Mutations in a nanobody designed against a sporulation repeat-containing protein

The target is a sporulation repeat-containing protein from the Pseudomonas syringae group.

Target sequence: MDANGLSISWSVQLASMSNRANADNLQKTLRTQGYNAYIRTADGVNRVFVGPLIERAEADRLRDQLDKQQKLKGIVVRFQPERG

Starting nanobody, numbered sequentially: QVQLVESGGGLVQPGGSLRLSCAASGITISNKSMGWYRQAPGKQRELVARSIGINAPLYADSVKGRFTISRDNDKSTVYLQMNSLKPEDTAVYYCNIIVWDDERGDFLASWGQGTQVTVSS

A model of the two together, with the target as the first chain:
Amino acid sequence: MDANGLSISWSVQLASMSNRANADNLQKTLRTQGYNAYIRTADGVNRVFVGPLIERAEADRLRDQLDKQQKLKGIVVRFQPERG
Amino acid sequence: QVQLVESGGGLVQPGGSLRLSCAASGITISNKSMGWYRQAPGKQRELVARSIGINAPLYADSVKGRFTISRDNDKSTVYLQMNSLKPEDTAVYYCNIIVWDDERGDFLASWGQGTQVTVSS
């Protein structure tokens, strides 16, 4: 159980962008569509994710949906809480 | 504070139907991710269906074509229509919501207490 009441959980990493404003715009667009989108920044790179989801298989289905419906290719990764 | 209350469970014969409801209080659900999970005795909790705002729902393979998730945003309620029920659908069904908290920069999860569905001849 992580700090937010989630077990080991999974997200889809969609994009890596050097321009923070572009990452912010993608996050806002995804959130407007109903996706739980968030950004993690490290070493000058802004990575955009959608999640977390409780099951790996659920994240696999989300990755496939994003590819088909939004034309966003992603990879399934483990969810990393902000303070971890 | 978000509270989720499931209802609509019961005893039904194989091939029957039930409609589960999950009423959310303290939140608007129109653009929120809400899901149904189930847990049978001795098994891990598993996804049944997830509604993602305006996007197509996600379904577990075992329920595709038989179960339909829907929502009524005005009533802050998510539904699970379960048709062609089988004994293996017997479980406690739980509603879940995952919400981004801007102040924390992180997600928060809430679960309902569950409603029992029993499929038995």

All structures and effects on binding are a model's predictions, presumably reasonable but not measured.

The first mutant, Asn55Gly with Leu58Ile in CDR2, is predicted to hold the target more loosely than the starting sequence. Originally, Asn55 hydrogen-bonds to target Gln33 and Tyr35, while Leu58 lies against target Arg61, Leu62 and Gln65. The mutant cannot be placed reliably, so either change could be responsible.

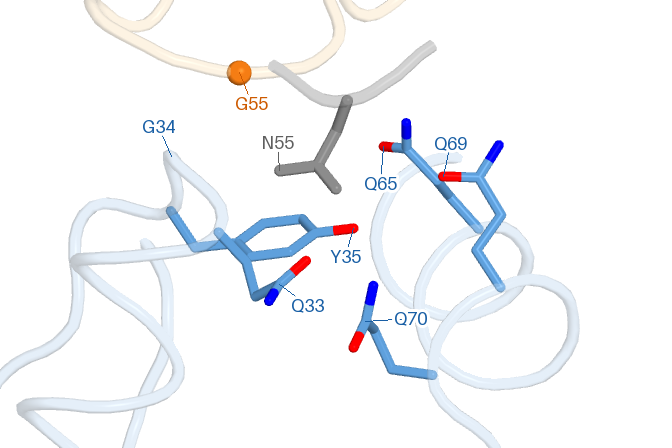
Asn55Gly near target Gln33 and Tyr35, with the old side chain gray, the new orange and target residues blue. Throughout, dashed lines are the polar contacts of just the one model drawn; only those that persist from model to model count as bonds in the text.

Scoring Phe107Trp with Ala109Leu in CDR3 suggests better binding. Like phenylalanine, Trp107 rests on target Asn36, Tyr38, Pro52 and Phe79, while Leu109 trades target Leu6 for Ser7, Ile8 and Ile54. Both positions lose backbone hydrogen bonds to target Asn4, which greater hydrophobic burial may outweigh. This mutant becomes the parent sequence.

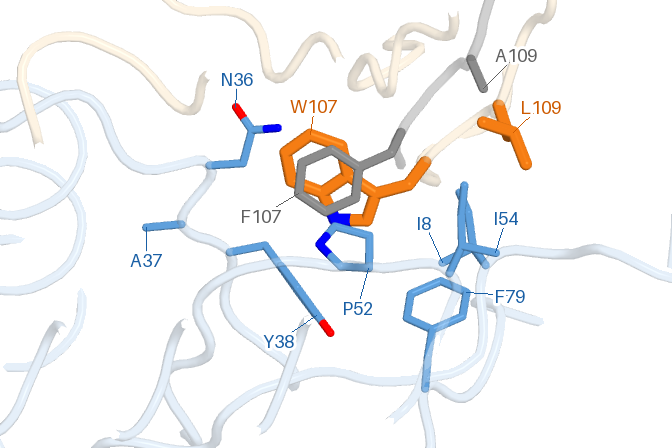
Phe107Trp and Ala109Leu among target Ile8, Tyr38, Pro52, Ile54 and Phe79.

According to the structural model, Arg50Asn with Tyr59Glu in CDR2 decreases binding. Arg50 packs against target Leu53 and forms a salt bridge with target Glu58, whereas the short, neutral asparagine hardly reaches either. Position 59 also loses its backbone hydrogen bond to target Arg61. Both losses plausibly contribute.

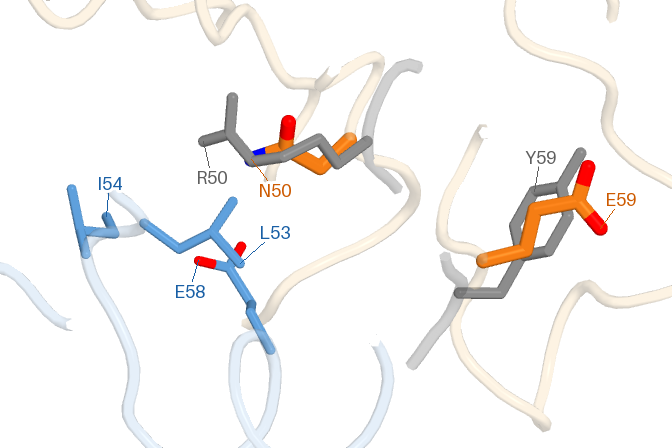
Arg50Asn and Tyr59Glu, with target Leu53, Ile54 and Glu58.

Arg50Tyr with Gly53Ser in CDR2 leaves the predicted hold much looser than that of the parent sequence. Tyr50 contacts target Leu53 and Glu58 but cannot form the salt bridge, suggesting that bulk does not replace charge. Ser53, like the glycine, only grazes the target, and binder Asn55 loses its hydrogen bond to target Gln33.

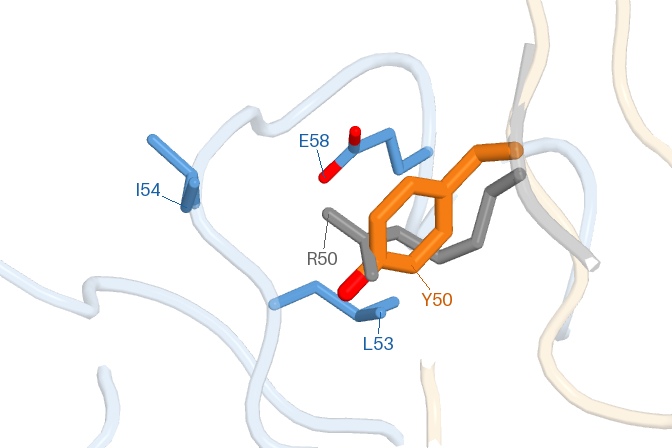
Arg50Tyr beside target Leu53, Ile54 and Glu58.

Scoring Ser33Thr in CDR1 with Ala56Pro in CDR2 points to stronger binding. Thr33 hydrogen-bonds to target Asn36, which serine only brushes. Pro56 keeps the backbone hydrogen bond to target Gln65, adds contact with target Gln69 and may stiffen the loop. Binder Asp61 also gains a salt bridge with target Arg61. The contributions cannot be separated, and both mutations enter the parent sequence.

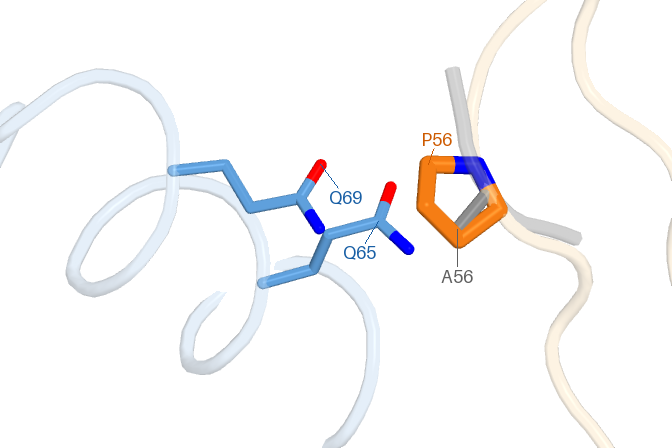
Ala56Pro beside target Gln65 and Gln69.

In the structural model, the reversion Trp107Phe decreases binding. Phenylalanine retains target Tyr38, Pro52 and Phe79 but loses Asn36, and the salt bridge from binder Asp61 disappears. The larger indole ring probably covers this largely hydrophobic patch better.

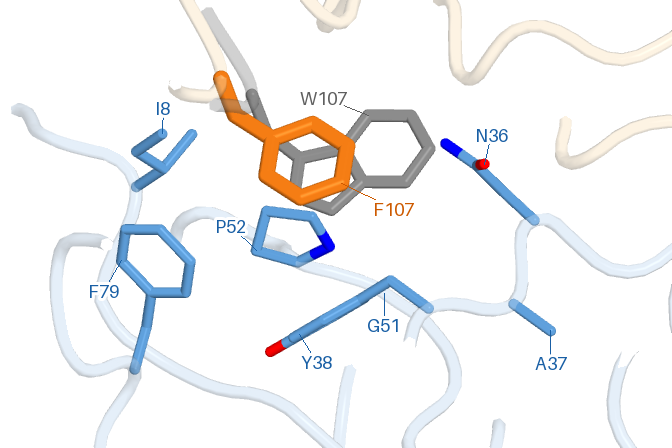
Trp107Phe among target Asn36, Tyr38, Pro52 and Phe79.

Leu109Glu is expected to loosen the hold greatly. Leu109 sits against target Ser7, Ile8 and Ile54, where a carboxylate would probably shed water without finding a counter-charge. The mutant has no dependable docked position, so its contacts are unknown.

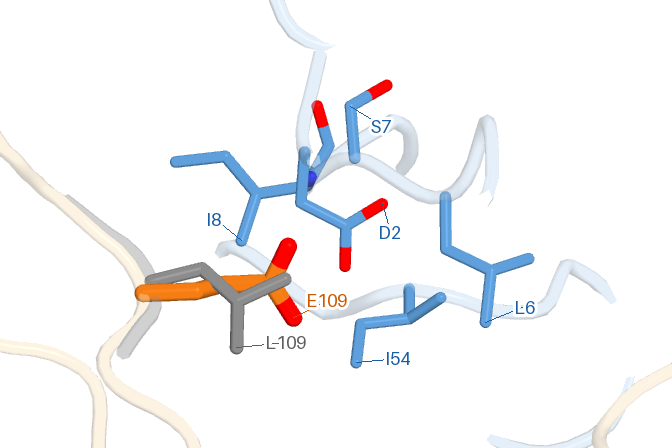
Leu109Glu laid onto the parent pose, near target Ser7, Ile8 and Ile54.

Scoring Pro56Arg with Ile98Phe in CDR3 suggests much poorer binding. In the parent sequence, Ile98 nestles among target Ile8, Pro52 and Leu53, and its backbone hydrogen-bonds to target Asn36. Phenylalanine might crowd this site, and arginine removes the proline's constraint, but the modelled complex is too uncertain to test either idea.

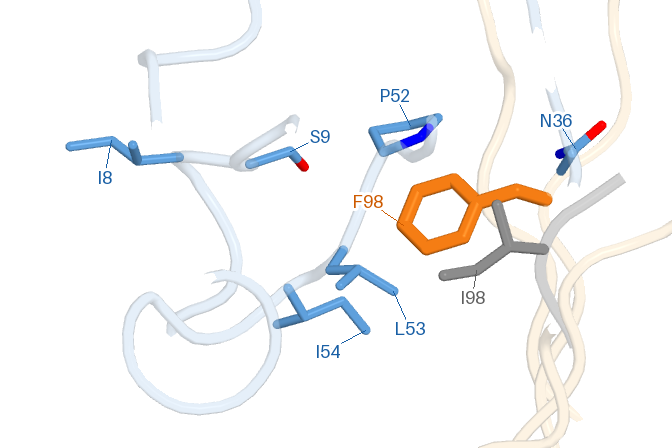
Ile98Phe near target Ile8, Asn36, Pro52 and Leu53.

According to the model, Arg50Tyr with Pro56Asn sharply decreases binding. Tyr50 lies on target Leu53, Ile54 and Glu58, again without a salt bridge. Position 56 leaves target Gln65 and Gln69 for Gln33 and Tyr35, and binder Leu47 loses its backbone hydrogen bond to target Glu55. The new contacts apparently fail to compensate.

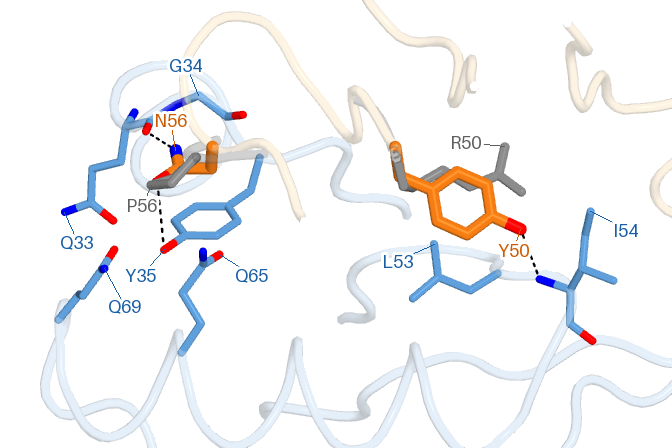
Arg50Tyr and Pro56Asn, with the old binder laid onto the new pose, near target Gln33, Tyr35, Leu53 and Gln65.

Gly105Tyr with Asp106Asn in CDR3 leaves the computed hold far looser. Gly105 scarcely meets the target, but Asp106 forms a salt bridge with target Arg40, lies against Pro81 and Glu82, and hydrogen-bonds to the Glu82 backbone. Losing its charge could be costly, as could replacing a flexible glycine. No trustworthy pose emerges to distinguish these explanations.

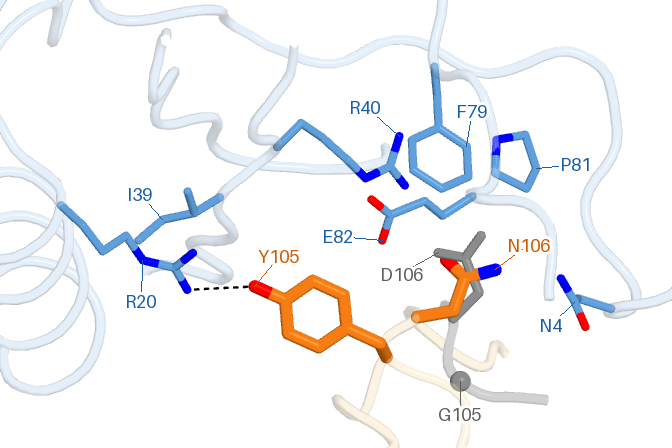
Gly105Tyr and Asp106Asn near target Arg40, Pro81 and Glu82.

Scoring Ile54Ala in CDR2 suggests better binding. The binder's isoleucine only skims target Gln33, and alanine makes no lasting contact. Elsewhere, binder Leu58 gains contact with target Gln65, while binder Arg45 loses target Asn4. These contacts do not clearly explain the gain, though trimming an underused side chain may let the loop settle. Ala54 joins the parent sequence.

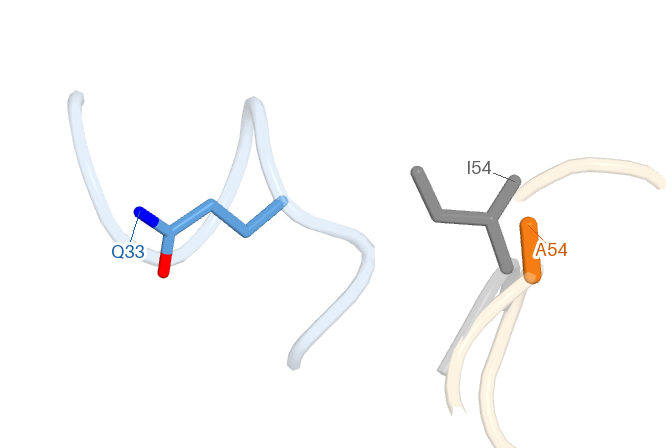
Ile54Ala beside target Gln33.

The model predicts that Pro56His with Asp106Trp greatly decreases binding. Trp106 touches target Leu6 and Pro81 but gives up the salt bridge to target Arg40. His56 moves from target Gln65 and Gln69 to Gln33, Gly34 and Tyr35. The binder shifts, breaking hydrogen bonds from its Leu47 and Asn55, which suggests that the original residues help set its position.

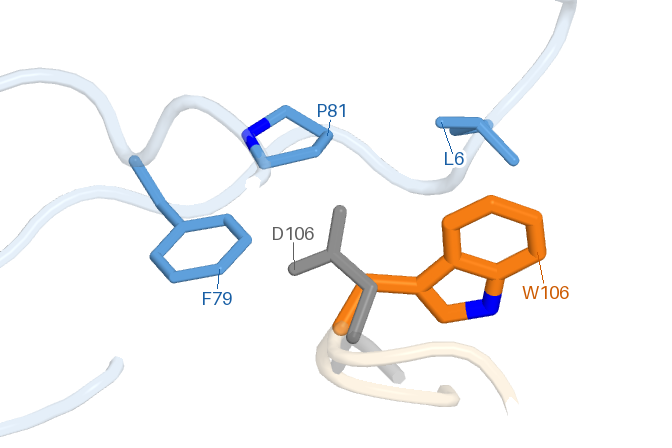
Asp106Trp, with the old binder laid onto the new pose, near target Leu6, Phe79 and Pro81.

Leu58Ile with Asn96Trp in CDR3 is predicted to leave the hold much looser. The binder docks differently, with Ile58 away from target Arg61, Leu62 and Gln65 and only glancing off Glu55 and Glu58. Position 96, formerly just within reach of target Ile54, now meets target Leu6. Either isoleucine's branching or tryptophan's bulk could disturb the fit.

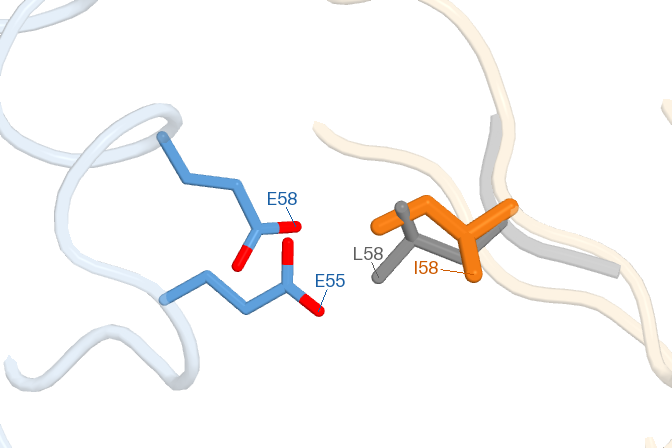
Leu58Ile, with the old binder laid onto the new pose, near target Glu55 and Glu58.

Scoring Trp107Phe, now in the Ala54 background, suggests poorer binding. This time phenylalanine keeps target Asn36, Tyr38, Pro52 and Phe79, and binder Trp111 gains a hydrogen bond to target Asp2. Lost partners therefore do not explain the preference for tryptophan, which may instead reflect its broader surface.

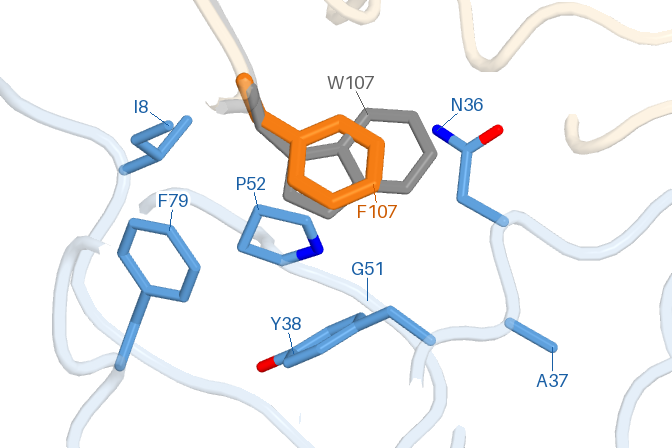
Trp107Phe with target Asn36, Tyr38, Pro52 and Phe79.

According to the structural model, Pro56Gly with Leu58Phe decreases binding substantially. Both original residues lie along the target helix bearing Arg61, Leu62, Gln65 and Gln69. Glycine may make the loop too flexible and phenylalanine may fit the helix poorly, but the mutant's placement is too uncertain to tell.

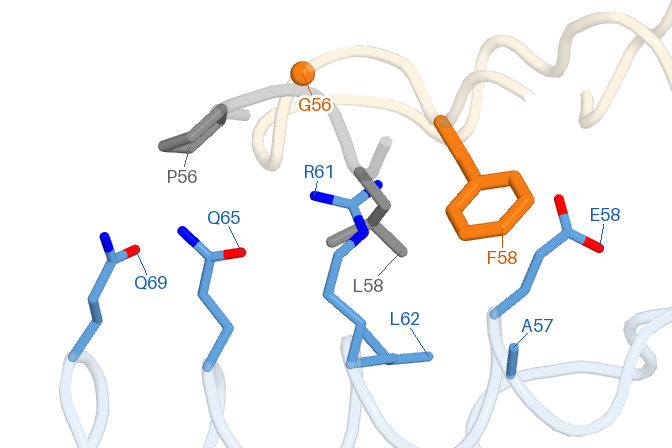
Pro56Gly and Leu58Phe along target Arg61, Leu62, Gln65 and Gln69.

Tyr59Arg with Leu109Tyr leaves the modelled hold far looser. Arg59 keeps the backbone hydrogen bond to target Arg61, although it brings like charges near each other. Tyr109 abandons target Ser7 and Ile8, keeps Ile54, and hydrogen-bonds to Asn4 and Pro52. The binder shifts and its Arg50 leaves target Leu53, so the larger ring may be hard to accommodate.

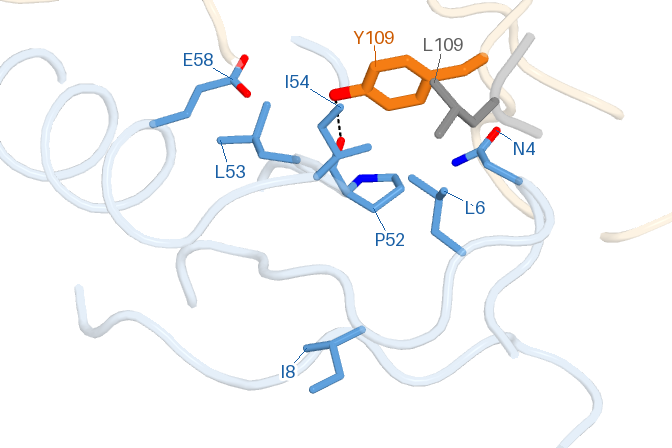
Leu109Tyr among target Asn4, Ile8, Pro52 and Ile54.

The best design overall carries Ser33Thr, Ile54Ala, Ala56Pro, Phe107Trp and Ala109Leu. It is predicted to bind far better than the starting nanobody, with a confidently modelled interface.

Final sequence: QVQLVESGGGLVQPGGSLRLSCAASGITISNKTMGWYRQAPGKQRELVARSIGANPPLYADSVKGRFTISRDNDKSTVYLQMNSLKPEDTAVYYCNIIVWDDERGDWLLSWGQGTQVTVSS

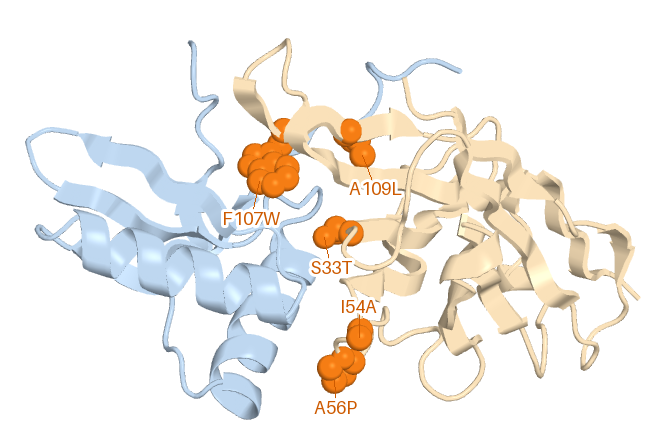
The final complex, with the target pale blue, the binder pale orange and side chains that differ from the start as orange spheres.

For this target, the predictions favor a hydrophobic CDR3 supported by salt bridges. Binder position 107 prefers tryptophan to phenylalanine over target Tyr38, Pro52 and Phe79, while aliphatic Ile98 and Leu109 cover target Ile8, Leu53 and Ile54. The favored designs keep positive Arg50 opposite target Glu58 and negative Asp106 opposite target Arg40. They place Pro56 and Leu58 along the target's Gln65 helix, and use Thr33 and Asn55 to hydrogen-bond to target Asn36, Gln33 and Tyr35. Framework Tyr37, Arg45, Leu47, Asp61 and Trp111 extend the interface, and binder position 54 does better with a small side chain.

The clearest changes to avoid are glutamate at binder position 109 and a return to phenylalanine at 107. The predictions also disfavor neutralizing binder position 50 or 106, replacing Pro56 or Leu58, and introducing aromatic rings at 96, 98 or 109, although this evidence comes only from paired mutations.